User: The target is a cold shock CspA family protein from Arthrobacter: MNSARAKAMVCFWKAEEGWGELILPDGKKCFAHFSVIEQSGGYRSLKAGDLVDVEWTAASQDEYAFVAVSIQPL

The starting antibody Fv, numbered sequentially along each chain, is: VH: QVQLVQSGAEVKKPGSSVKVSCKASGYTFSDYAISWVRQAPGQGLEWMGRIFTIFGTANYAQKFQGRVTITADKSTSTAYMELSSLRSEDTAVYYCARGDRDTGSLDSFDYWGQGTTVTVSS VL: QSVLTQPPSASGTPGQRVTISCSGSSSNSGIVFFNWYQQLPGTAPKLLIYDDNKRPRGVPDRFSGSKSGTSASLAISGLQSEDEADYYCAAWDRSISGAVFGGGIKLTVL

Advisor: All structures and binding outcomes discussed here are computed predictions, not measurements.

User: What does heavy-chain leucine 106 to arginine do?

Advisor: It is predicted to be severely damaging relative to the starting design, our initial reference. In CDR-H3, Leu106 rests against target Cys11 and Ala48 and shares a backbone hydrogen bond with Cys11. The variant cannot be placed reliably, perhaps because a long, charged side chain suits this nonpolar patch poorly.

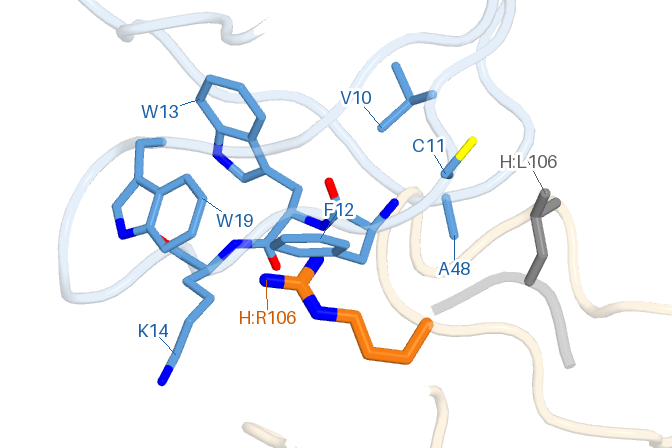
Heavy-chain leucine 106 to arginine, overlaid on the reference pose, with the old side chain gray, the new one orange and target residues, including Cys11 and Ala48, blue. In every panel, a dashed line is a polar contact in that particular model; the text goes by what most predictions agree on, which may be fewer bonds.

User: And heavy-chain phenylalanine 55 to tyrosine?

Advisor: This variant comes out far behind in the prediction. Phe55, in CDR-H2, lies against target Lys7, Ala8, Leu24 and Pro25. Tyrosine hydrogen-bonds to the Lys7 backbone but keeps only the Leu24 and Pro25 packing, suggesting that accommodating the hydroxyl costs more than it returns.

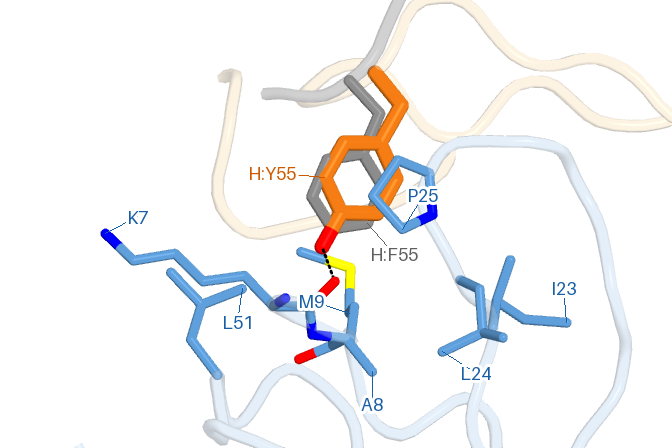
Heavy-chain phenylalanine 55 to tyrosine, beside target Lys7, Leu24 and Pro25.

User: What about heavy-chain phenylalanine 55 to isoleucine?

Advisor: It is expected to reduce affinity sharply, and no dependable pose emerges. Isoleucine is hydrophobic too, but its branched shape probably cannot replace the flat ring.

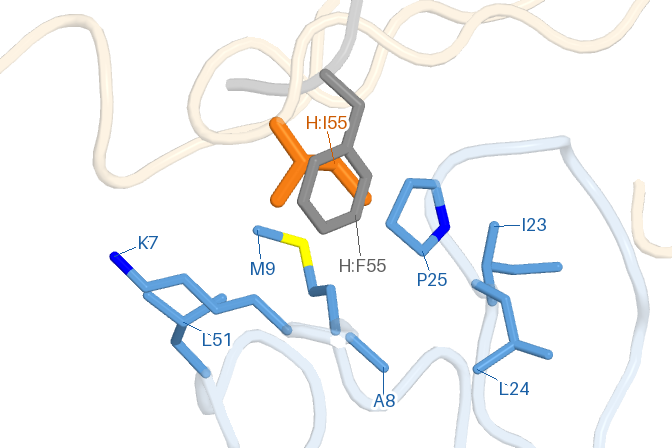
Heavy-chain phenylalanine 55 to isoleucine, near target Ala8, Leu24 and Pro25.

User: How does heavy-chain serine 105 to lysine fare?

Advisor: The variant is predicted to bind much more weakly. Ser105, in CDR-H3, only grazes target Cys11, Phe12 and Ala48. Lysine leans on Phe12 and hydrogen-bonds to the target's Trp13 backbone, but heavy-chain Gly104 loses its own backbone bond to Trp13. That pairing may matter more than the added contacts.

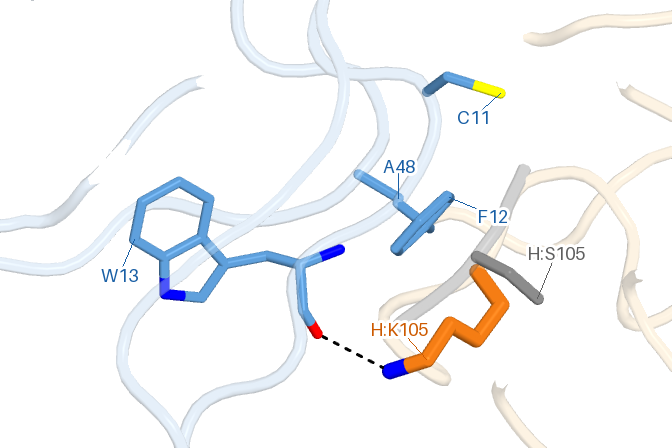
Heavy-chain serine 105 to lysine, with target Phe12 and Trp13.

User: And heavy-chain leucine 106 to asparagine?

Advisor: A large loss of affinity is predicted, with the binding geometry left uncertain. Asparagine is near leucine in size but polar, so it is presumably a poor partner for target Cys11 and Ala48.

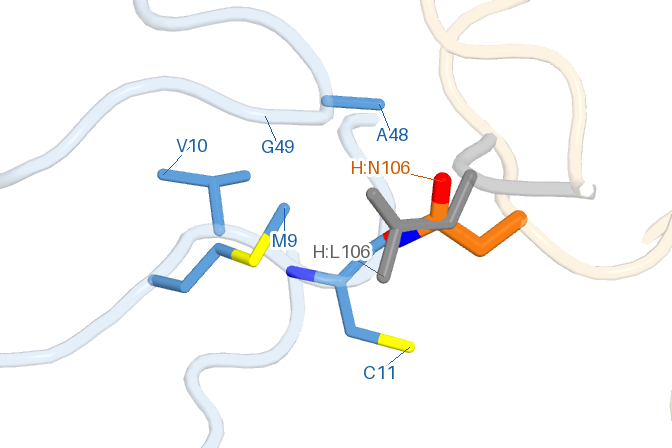
Heavy-chain leucine 106 to asparagine, near target Cys11 and Ala48.

User: What about heavy-chain leucine 106 to phenylalanine?

Advisor: This too is predicted to be very damaging. With no trustworthy pose, the reason is tentative, but the site seems to need leucine's shape as well as its hydrophobicity.

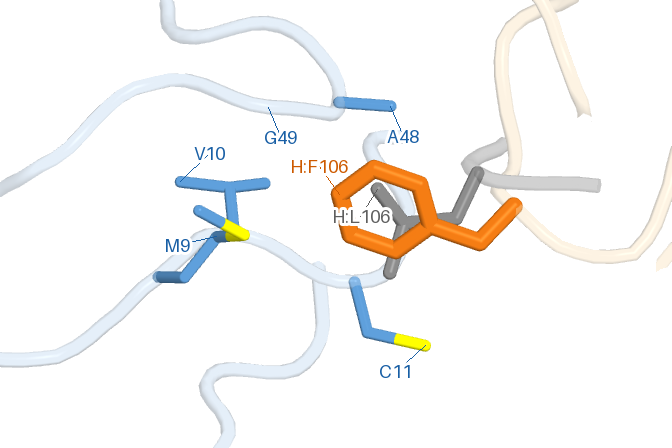
Heavy-chain leucine 106 to phenylalanine, with target Val10, Cys11 and Ala48.

User: What happens with heavy-chain glycine 104 to phenylalanine?

Advisor: It falls far behind in the prediction. This CDR-H3 position keeps its backbone bond to target Trp13, and the ring adds packing against Trp13 and Ala15. Meanwhile, heavy-chain Arg101 meets target Gly49 but also approaches the positive Lys47. Charge repulsion or loop strain could outweigh the gains.

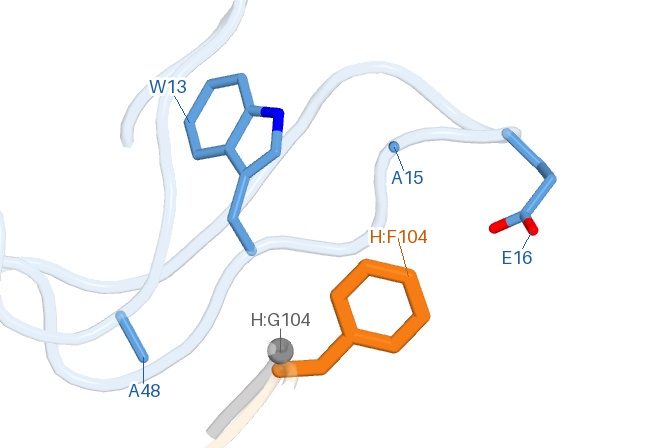
Heavy-chain glycine 104 to phenylalanine, beside target Trp13 and Ala15.

User: And heavy-chain isoleucine 54 to tryptophan?

Advisor: Much weaker binding is predicted. Ile54, in CDR-H2, touches target Leu51. Tryptophan retains that contact and reaches target Lys7, but light-chain Ser97 loses its hydrogen bond to target Glu21. The bulky ring may shift how the antibody sits.

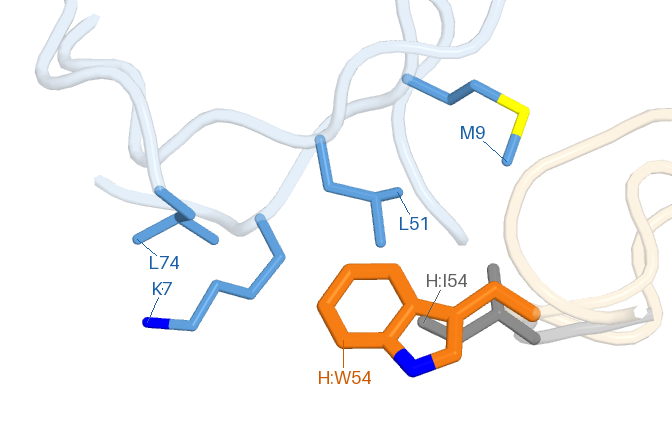
Heavy-chain isoleucine 54 to tryptophan, with target Lys7 and Leu51.

User: How about heavy-chain phenylalanine 55 to glutamine?

Advisor: This substitution is expected to reduce affinity greatly. The antibody adopts a different pose, with Gln55 against target Phe12. A flexible amide apparently cannot hold the patch around target Leu24 and Pro25 as phenylalanine does.

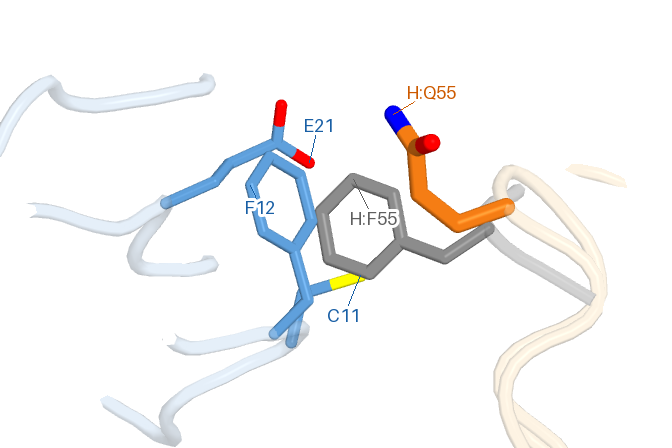
Heavy-chain phenylalanine 55 to glutamine, with the reference overlaid on the new pose near target Cys11, Phe12 and Glu21.

User: What does heavy-chain glycine 104 to serine do?

Advisor: It is predicted to be advantageous, and this variant becomes the reference. The backbone bond to target Trp13 persists, while heavy-chain Arg101 gains packing against target Gly49 and a hydrogen bond to its backbone. In exchange, heavy-chain Phe52 loses contact with target Cys11, and light-chain Arg94 nears the like-charged target Lys14. Serine adds no contact itself, so it may help by steadying the loop with little bulk.

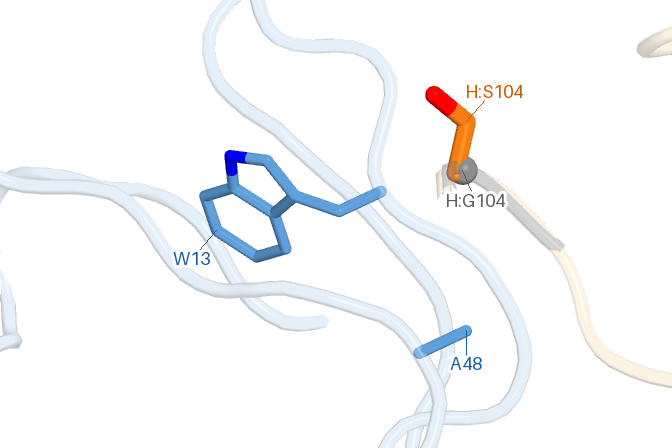
Heavy-chain glycine 104 to serine, with target Trp13 and Ala48.

User: And heavy-chain aspartate 102 to asparagine?

Advisor: It is predicted to be tolerated, with no real gain, so the reference stands. Either residue at this CDR-H3 position forms a backbone bond with target Ala48. Asparagine removes a negative charge near target Asp50, but light-chain Phe33 loses contact with target Phe12, possibly offsetting that relief.

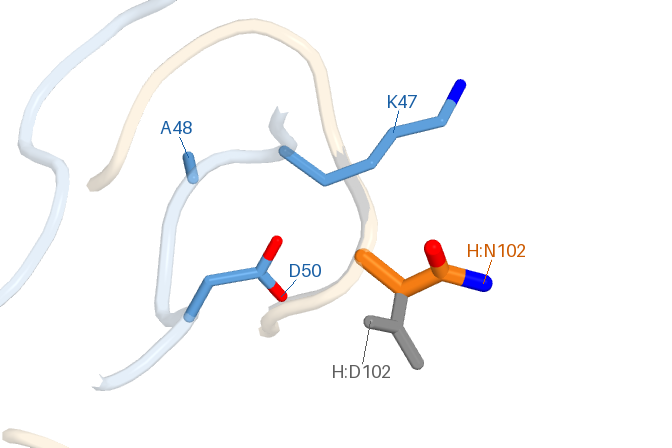
Heavy-chain aspartate 102 to asparagine, near target Ala48 and Asp50.

User: What about heavy-chain serine 104 to lysine?

Advisor: The prediction puts it far behind. The backbone bond to target Trp13 disappears, and lysine finds no lasting partner. Heavy-chain Ile54 also leaves target Leu51, and light-chain Phe33 leaves target Phe12, suggesting that the long side chain unsettles the wider interface.

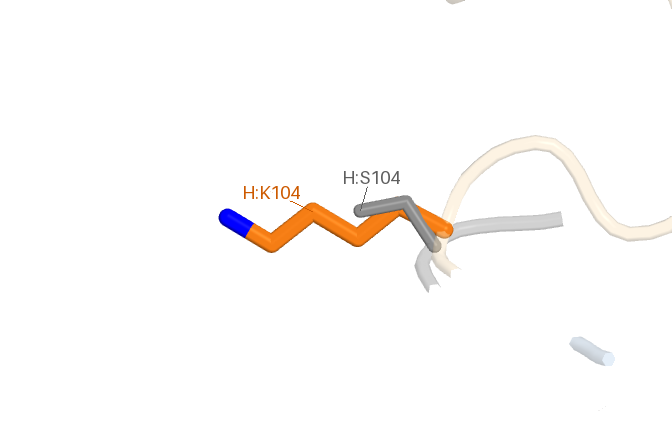
Heavy-chain serine 104 to lysine, with the reference overlaid on the new pose and no target residue close enough to draw.

User: How does light-chain valine 32 to leucine fare?

Advisor: This variant is predicted to bind more tightly and becomes the reference, retaining heavy-chain Ser104. Val32, in CDR-L1, only brushes target Lys14, whereas leucine nestles against both Phe12 and Lys14, probably thanks to its longer nonpolar reach. Elsewhere, light-chain Ser97 gains packing against target Lys29, and light-chain Arg94 no longer sits near Lys14, although light-chain Phe33 loses contact with target Trp13.

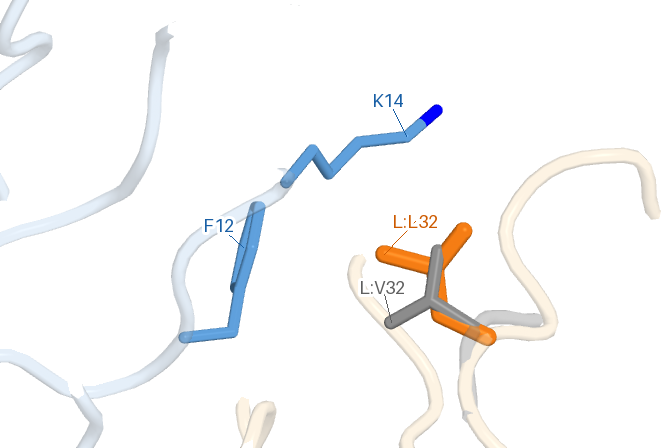
Light-chain valine 32 to leucine, beside target Phe12 and Lys14.

User: And heavy-chain serine 104 to tryptophan?

Advisor: It is predicted to be highly damaging, and no reliable pose results. As with phenylalanine and lysine, a large side chain seems ill suited to where the loop pairs with target Trp13.

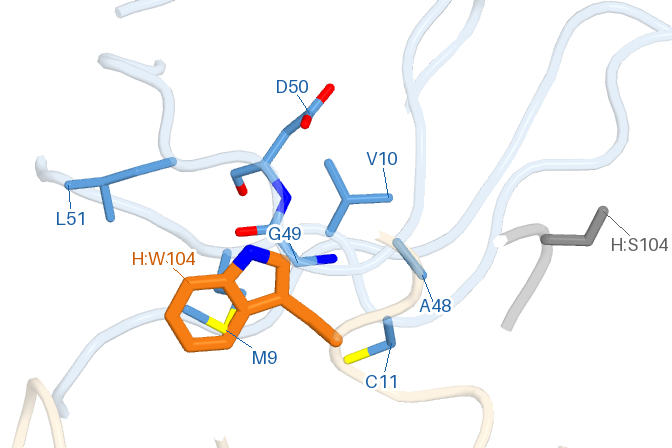
Heavy-chain serine 104 to tryptophan, overlaid on the reference pose near target Cys11, Ala48 and Gly49.

User: What does heavy-chain aspartate 102 to asparagine do in the current reference?

Advisor: It again comes out about level in the prediction, and Asp102 stays. Both residues make the backbone bond to target Ala48, which appears not to need the charge.

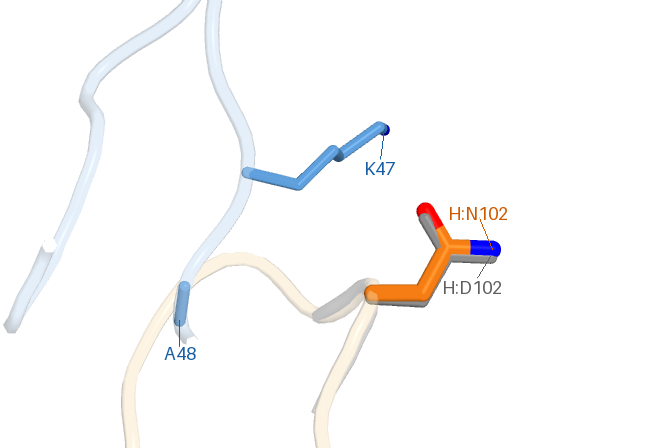
Heavy-chain aspartate 102 to asparagine, with target Lys47 and Ala48.

User: And light-chain arginine 94 to asparagine?

Advisor: Predicted affinity is essentially unchanged, so the reference holds. Arg94, in CDR-L3, lies against target Phe12 and Trp19 and forms a salt bridge with Glu63. Asparagine keeps only the Phe12 contact, suggesting that the other two bring little net benefit.

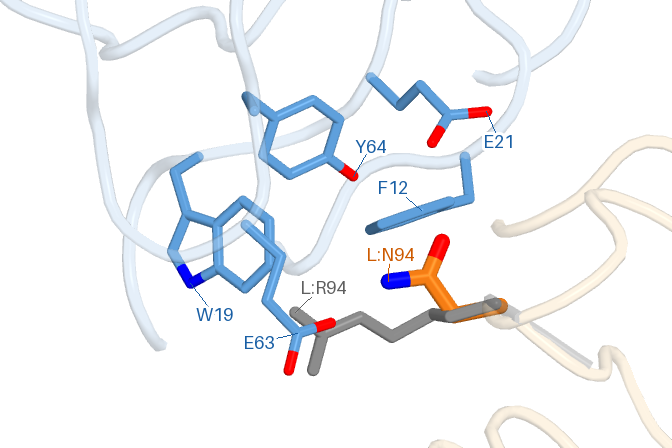
Light-chain arginine 94 to asparagine, near target Phe12, Trp19 and Glu63.

User: Which variant is best overall?

Advisor: The one combining heavy-chain glycine 104 to serine with light-chain valine 32 to leucine. It comes out far ahead of the start in the prediction, with a confidently modelled interface. Its sequence is: VH: QVQLVQSGAEVKKPGSSVKVSCKASGYTFSDYAISWVRQAPGQGLEWMGRIFTIFGTANYAQKFQGRVTITADKSTSTAYMELSSLRSEDTAVYYCARGDRDTSSLDSFDYWGQGTTVTVSS VL: QSVLTQPPSASGTPGQRVTISCSGSSSNSGILFFNWYQQLPGTAPKLLIYDDNKRPRGVPDRFSGSKSGTSASLAISGLQSEDEADYYCAAWDRSISGAVFGGGIKLTVL

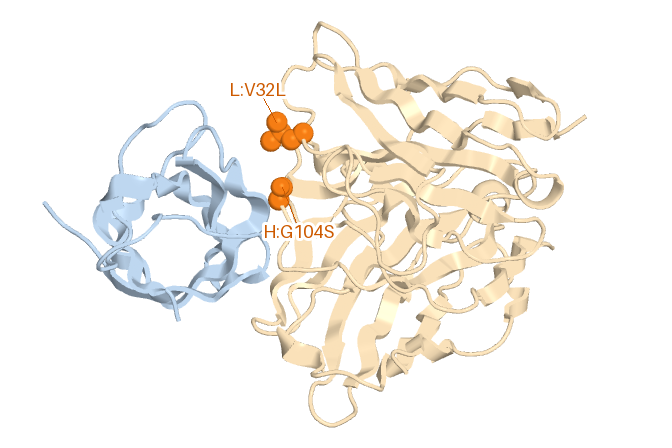
The whole complex, with the target pale blue, the antibody pale orange and the side chains that differ from the start as orange spheres.

User: What does this target want from a binder?

Advisor: The predictions favor a CDR-H3 whose backbone pairs with target Ala48, Trp13 and Cys11. That pairing works best with a small residue at heavy-chain 104, serine ahead of glycine, and with nonpolar leucine at 106. In the best variant, heavy-chain Arg101 adds a hydrogen bond to target Gly49 and a salt bridge to Asp50.

They also favor the plain aromatic ring of heavy-chain Phe55 against target Lys7, Ala8, Leu24 and Pro25, with heavy-chain Ile54 on target Leu51. Light-chain Leu32, Phe33 and Trp92 gather around target Phe12, with leucine preferred over valine at 32. Heavy-chain 102 and light-chain 94 are more forgiving, each accepting asparagine.

On the heavy chain, the predictions argue against large side chains at 104, tryptophan at 54, lysine at 105, and every tested replacement of Phe55 or Leu106. Extra contacts alone are a poor guide, since several variants gain them and still come out far behind.